Researcher: The target is a virion structural protein from Salacisavirus pssm2.

Target sequence: MQAVFTTNITIYTGTDFAQTFVLEDTQSNSVMNLNDYTGCAQLKRFESSTKTADFAISFASDRNTGRLSIEMLESVTSTLKPGKYFYDLLLNSPNGTTTRVVEGVALVKKSVTRL

Starting binder: NNPSGIRVWVEPPYLAREGGKLVERPILIGYEPEGDTLTVYIRRGRRLLARLEFPRDELDLAQAVAEAVAREFMQ

Structure prediction before any mutation:
């Protein structure tokens, strides 16, 4: 089993969500160059359930900063039922390696303000 | 002891204060499981701001405390 980084997130329905991660190479202790990387992140009610939603993957314009974000527009978060979900982030290298770099619980909460 | 060769840091959006040029480096939070302990690192650039330890199975507590501590460095 691969070790993964675990962190929990909170999504408020009806709002835009974004979470930024900074990735480093443990051998060099420097930020990763993410040129030609792609990523995929999904939200599910249970680990084995069908997907509830996709996150959009956004990389910093300077791929040498090691920064990427998972994002979800309010138009999508508005459709979510409040509750506990699971998420992960897969990262695809240009040489074909896929790594599950982040996982965790996503707690979806209803916003107090209604628009 | 990260077999993926990748280390991940979280940049909490409410702690990334400034829109201006890169005058300050963002505060980053890392969570490292080590045996029965979950160690939290809070840094800015190369500077380690805090190192906290929690039981391995208390990620929610660790995150809540880490975010509160990091917030003190944002003032």
């Amino acid at each position: 089993m691969q070790a993964v980084f675990t962190t929990n997130i909170t999504i408020y329905t009806g709002t835009d969500f974004a979470q930024t991660f900074v990735l480093e190479d443990t051998q060099s202790n420097s930020v990763m160059n993410l040129n030609d990387y792609t990523g995929c992140a999904q939200l599910k009610r249970f680990e084995s359930s069908t997907k509830t939603a996709d996150f959009a993957i956004s990389f910093a314009s300077d791929r040498n900063t090691g920064r990427l974000s998972i994002e979800m527009l309010e138009s999508v978060t508005s459709t979510l039922k409040p509750g506990k979900y699971f998420y992960d982030l897969l990262l695809n290298s240009p040489n074909g390696t896929t790594t599950r770099v982040v996982e965790g619980v996503a707690l979806v909460k209803k916003s107090v303000t209604r628009l | 002891n990260n077999p993926s060769g990748i280390r991940v840091w979280v940049e909490p959006p409410y702690l990334a204060r400034e829109g201006g040029k890169l005058v300050e480096r963002p505060i980053l939070i890392g969570y490292e499981p080590e045996g029965d302990t979950l160690t939290v690192y809070i840094r800015r650039g190369r500077r380690l701001l805090a190192r906290l330890e929690f039981p391995r199975d208390e990620l929610d507590l660790a995150q809540a405390v880490a975010e509160a501590v990091a917030r003190e460095f944002m003032q």

Modeller: All structures and binding effects here are computed predictions, not measurements.

Researcher: Does the binder edit V10I hurt or help binding?

Modeller: Neither, by prediction. In the binder's first strand, isoleucine packs against target F5, T7 and F21 just as valine does, so the site seems to tolerate either branched hydrophobic residue. The starting design remains the template, our best so far.

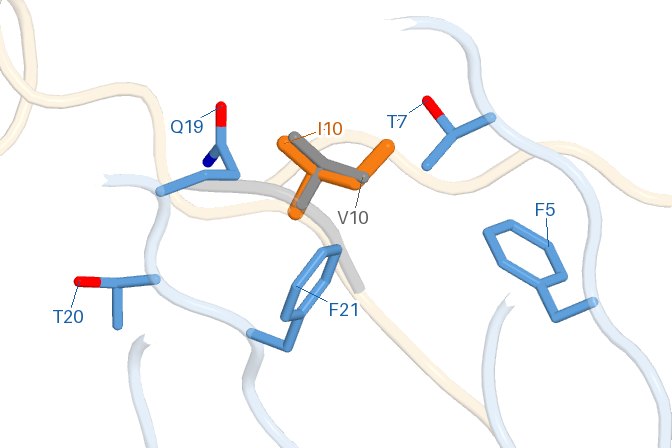
V10I beside target F5, T7 and F21, with the old side chain gray, the new one orange and target residues blue. These views use one predicted model apiece and draw its polar contacts as dashes; some don't hold up in repeat predictions, and the text doesn't count them.

Researcher: Will Q63N let the binder engage the target more strongly?

Modeller: No, less strongly in the model. From the binder's helix, Q63 rests against target T7 and N8 and hydrogen-bonds to the N8 backbone. Asparagine keeps the amide but only grazes them, probably because it is a carbon shorter.

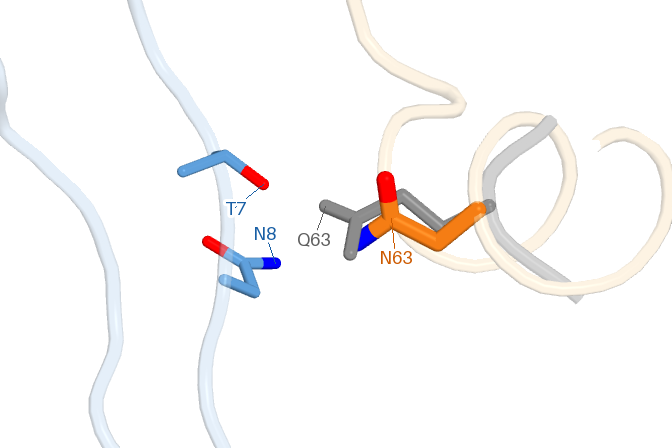
Q63N with target T7 and N8.

Researcher: Does the S4K mutant bind more tightly than the template?

Modeller: No, it is predicted to bind about as tightly. This loop serine only brushes target A3 and T99, and lysine finds no lasting partner, so little seems to be at stake.

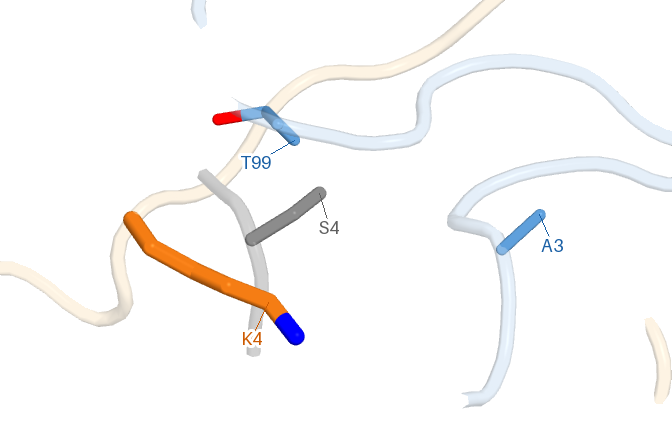
S4K with target A3 and T99.

Researcher: Is Q63K deleterious to binding?

Modeller: Yes, it is predicted to be. Lysine still lies against target N8 but loses T7 and the hydrogen bond to the N8 backbone. Together with Q63N, this suggests the site needs both glutamine's reach and its amide.

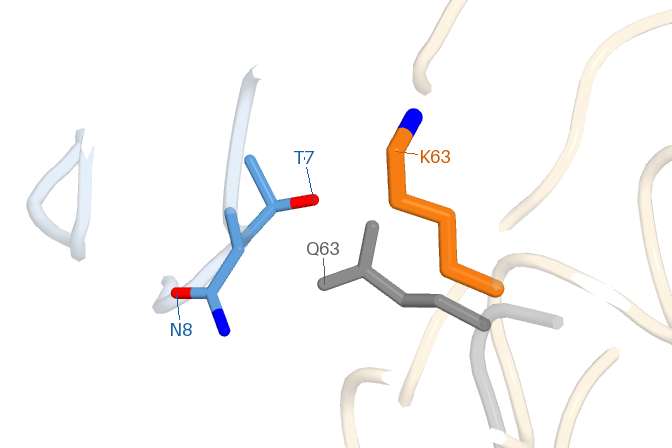
Q63K with target T7 and N8.

Researcher: Would I6V+V8T+Y31I outcompete the template for the target?

Modeller: No, it would be expected to lose. In the first strand, V6 keeps target L23 and M32 and trades T99 for V101. T8 hydrogen-bonds to the target's V101 backbone but brings a hydroxyl among hydrophobic F5, F21 and L23. In the second strand, I31 largely gives up tyrosine's packing on target F5. Weaker hydrophobic packing is a plausible cause, though no single edit can be blamed.

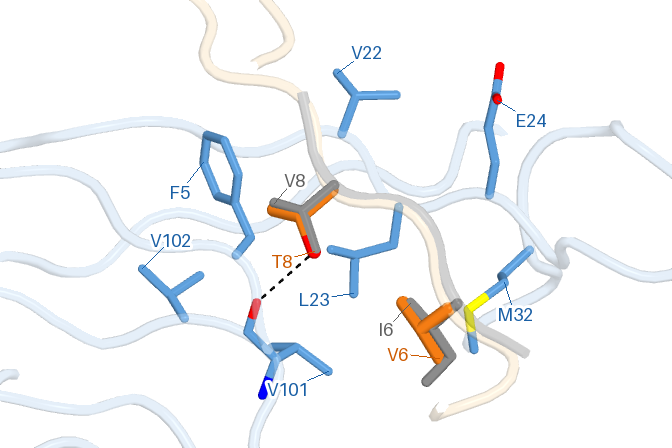
V8T and I6V with target F5, L23, M32 and V101.

Researcher: Say whether R43K hurts or helps.

Modeller: Neither, computationally. Both residues form a salt bridge from the binder's third strand to target E24, so either positive side chain appears to serve.

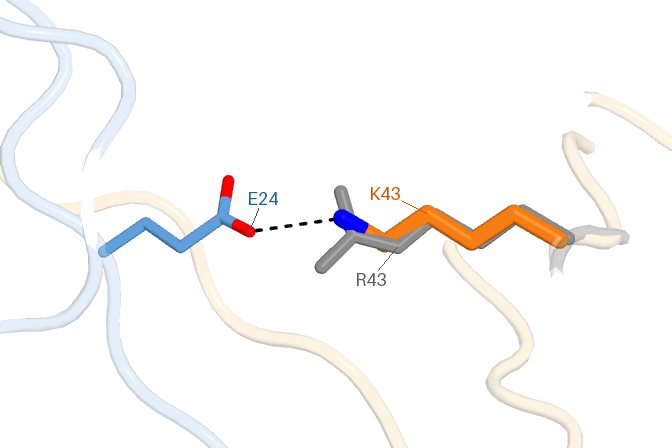
R43K with target E24.

Researcher: Will I6S strengthen the binder's hold?

Modeller: No, the predicted hold is weaker. Isoleucine nestles against target L23, M32 and T99, whereas serine only skims E24, D25, T26 and M32. A small polar residue probably leaves that hydrophobic patch poorly covered.

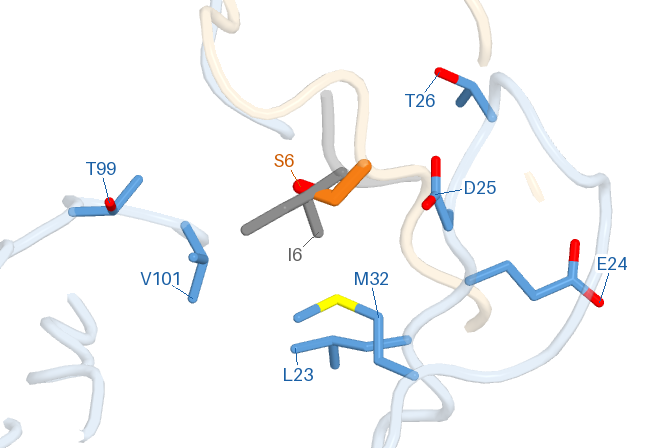
I6S with target L23, M32 and T99.

Researcher: Does the Y31F mutant bind more tightly than the template?

Modeller: No, modelled binding is about the same. Phenylalanine preserves the ring's contact with target F5, which suggests the tyrosine hydroxyl is dispensable.

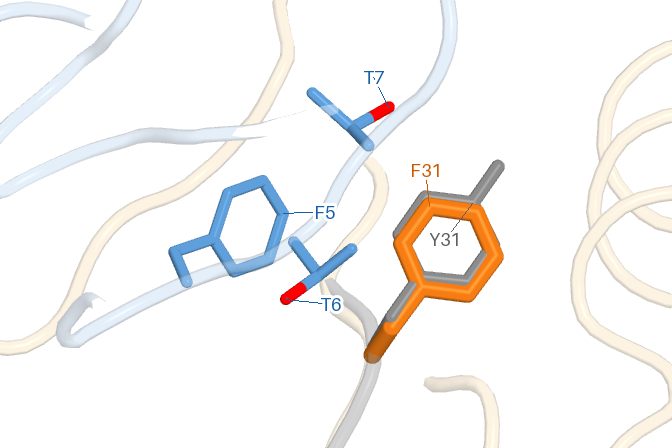
Y31F with target F5, T6 and T7.

Researcher: Is D60Q deleterious?

Modeller: No, it is predicted to be neutral. D60, on the binder's helix, hydrogen-bonds to target N8, while glutamine makes no persistent contact. That bond apparently adds little, perhaps because water can replace it.

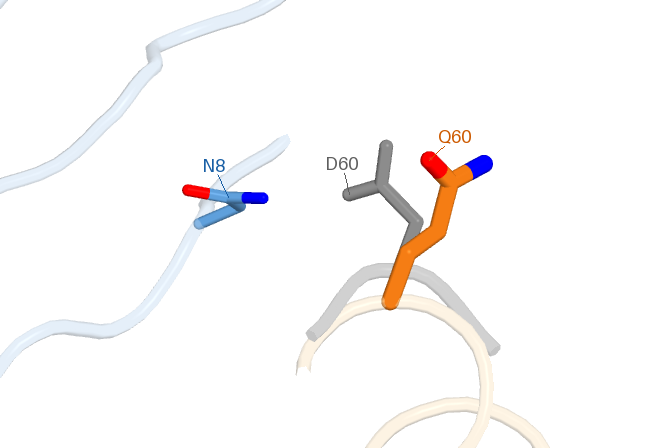
D60Q with target N8.

Researcher: Would the V8W mutant outcompete the template?

Modeller: No, the prediction has it losing. Tryptophan keeps valine's partners, target F5, F21 and L23, and also reaches L89, L91, V101 and V102. However, binder I6 leaves target T99, and binder V10 and Q63 leave T7. The bulky ring may disturb the strand's seating, so touching more residues need not mean a better fit.

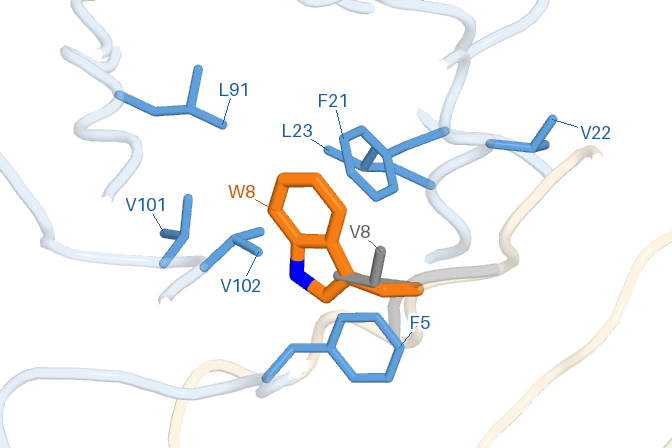
V8W with target F5, F21, L23, L91, V101 and V102.

Researcher: Does R7K hurt or help?

Modeller: Neither, in the model. R7, in the first strand, forms a salt bridge with target E24, leans on T26 and hydrogen-bonds to N29. Lysine keeps only the backbone pairing with E24, so those side-chain contacts appear expendable.

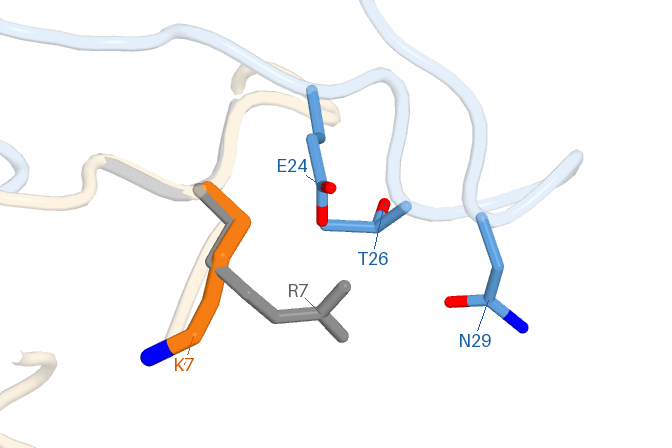
R7K with target E24, T26 and N29.

Researcher: Will R7L make the binder engage more strongly?

Modeller: No, less strongly by prediction. Leucine also keeps the backbone pairing, but it settles against target F5, while binder V10 and Y31 lose their contact with that ring. Since lysine drops the salt bridge without penalty, the likelier cause is this rearrangement or the lost positive charge.

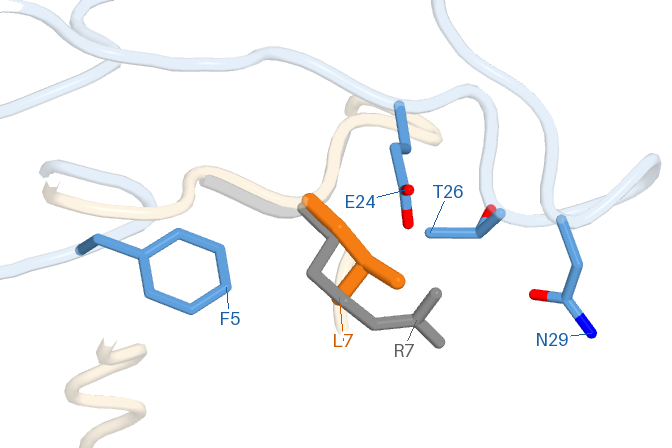
R7L with target F5, E24, T26 and N29.

Researcher: Does the G30R mutant bind more tightly than the template?

Modeller: Yes, it is predicted to bind more tightly, and it becomes the template. This second-strand glycine has no stable target contact, whereas arginine lightly touches target V4 and F5. Binder Y31 gains target T7, binder V10 shifts from T7 to Q19, and binder Q63 stops packing against T7. Replacing a flexible glycine may also steady the strand.

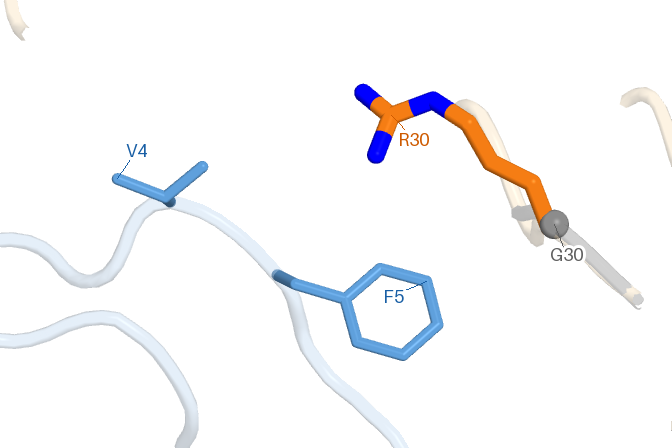
G30R with target V4 and F5.

Researcher: Is P12I+E58D+F73L deleterious?

Modeller: No, it is computed to be advantageous, and all three edits join the template. P12, in the first strand, grazes target Q19, and isoleucine loses that touch. Loop position 58 and helix position 73 have no lasting target contact before or after. Binder V10 moves back from target Q19 to T7, but the contacts don't explain the gain, and no edit can be credited alone.

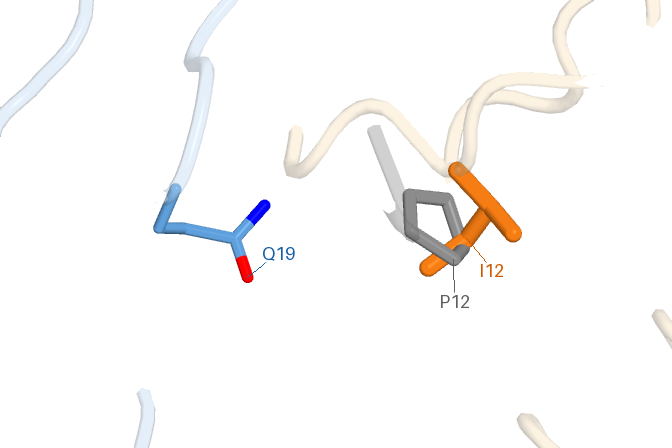
P12I with target Q19.

Researcher: Would G5N+I6L+L28Y outcompete that template?

Modeller: No, it is expected to lose. The binder's loop residue N5 keeps glycine's backbone hydrogen bonds to target T26 and adds contact with Q27. L6 retains target M32 and V101 but exchanges L23 and T99 for V4. In the second strand, Y28 rests on target V22 as leucine does. Losing L23 would echo I6S, but these edits cannot be separated.

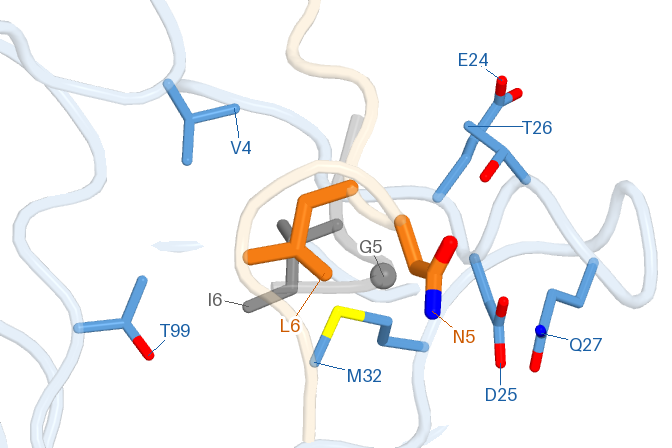
I6L and G5N with target V4, T26, Q27, M32 and T99.

Researcher: Say whether P26H hurts or helps.

Modeller: It helps in the prediction, so the template takes it on. This second-strand proline makes no regular target contact, and histidine only brushes target R67. That hardly explains the gain, though removing a proline, which lacks a backbone NH, might let the strand form more cleanly.

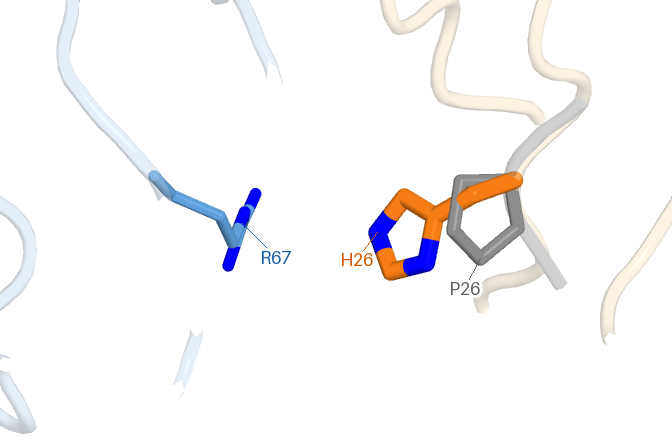
P26H with target R67.

Researcher: Will S4Y let the binder engage more strongly?

Modeller: No, about as strongly in the model, so serine stays. Serine skims target V4 and T99, while tyrosine packs against V4 and binder I6 loses T99. As with S4K, this loop position seems permissive.

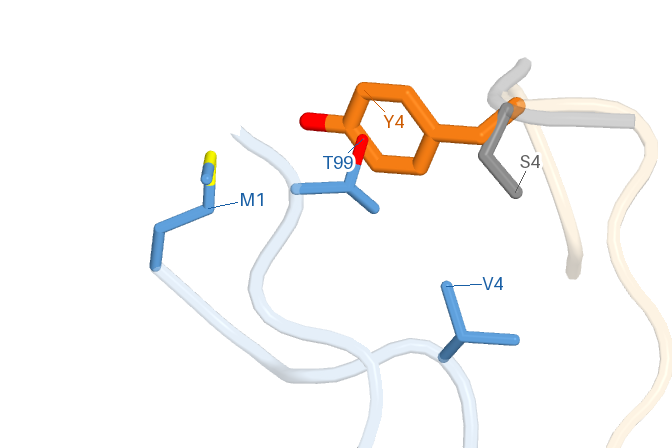
S4Y with target M1, V4 and T99.

Researcher: Which design is best overall?

Modeller: The one carrying P12I+P26H+G30R+E58D+F73L. Its predicted binding is far better than the starting design's, and its interface is modelled with confidence.

Final binder: NNPSGIRVWVEIPYLAREGGKLVERHILIRYEPEGDTLTVYIRRGRRLLARLEFPRDDLDLAQAVAEAVARELMQ

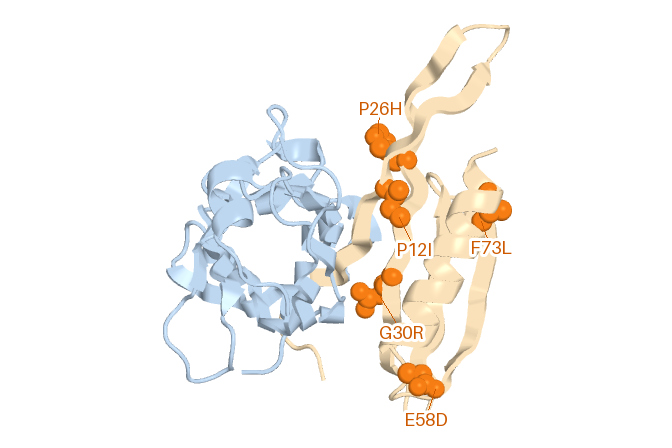
The final complex, with the target pale blue, the binder pale orange and side chains that differ from the start as orange spheres.

Researcher: What does this target want from a binder?

Modeller: The predictions favor a strand that pairs backbone to backbone with target T20, V22, E24 and T26, through binder E11, W9, R7 and G5. Its hydrophobic side chains should be moderate in size: isoleucine at 6 against target L23 and M32, valine at 8 against F5, F21 and L23, and valine or isoleucine at 10 against F5, T7 and F21.

Around that strand, they favor glutamine at binder position 63 for target T7 and N8, and arginine at 30 with tyrosine or phenylalanine at 31 beside target F5. Arginine or lysine suits binder positions 7 and 43, near target E24. Binder E11 forms a salt bridge with target R67, though no mutant tests its value.

They disfavor serine at binder position 6, leucine at 7, tryptophan at 8, and asparagine or lysine at 63. The predicted gains come from positions that start with little or no target contact, so the favored approach is to preserve the central fit and refine its surroundings, including the strands' glycine and prolines.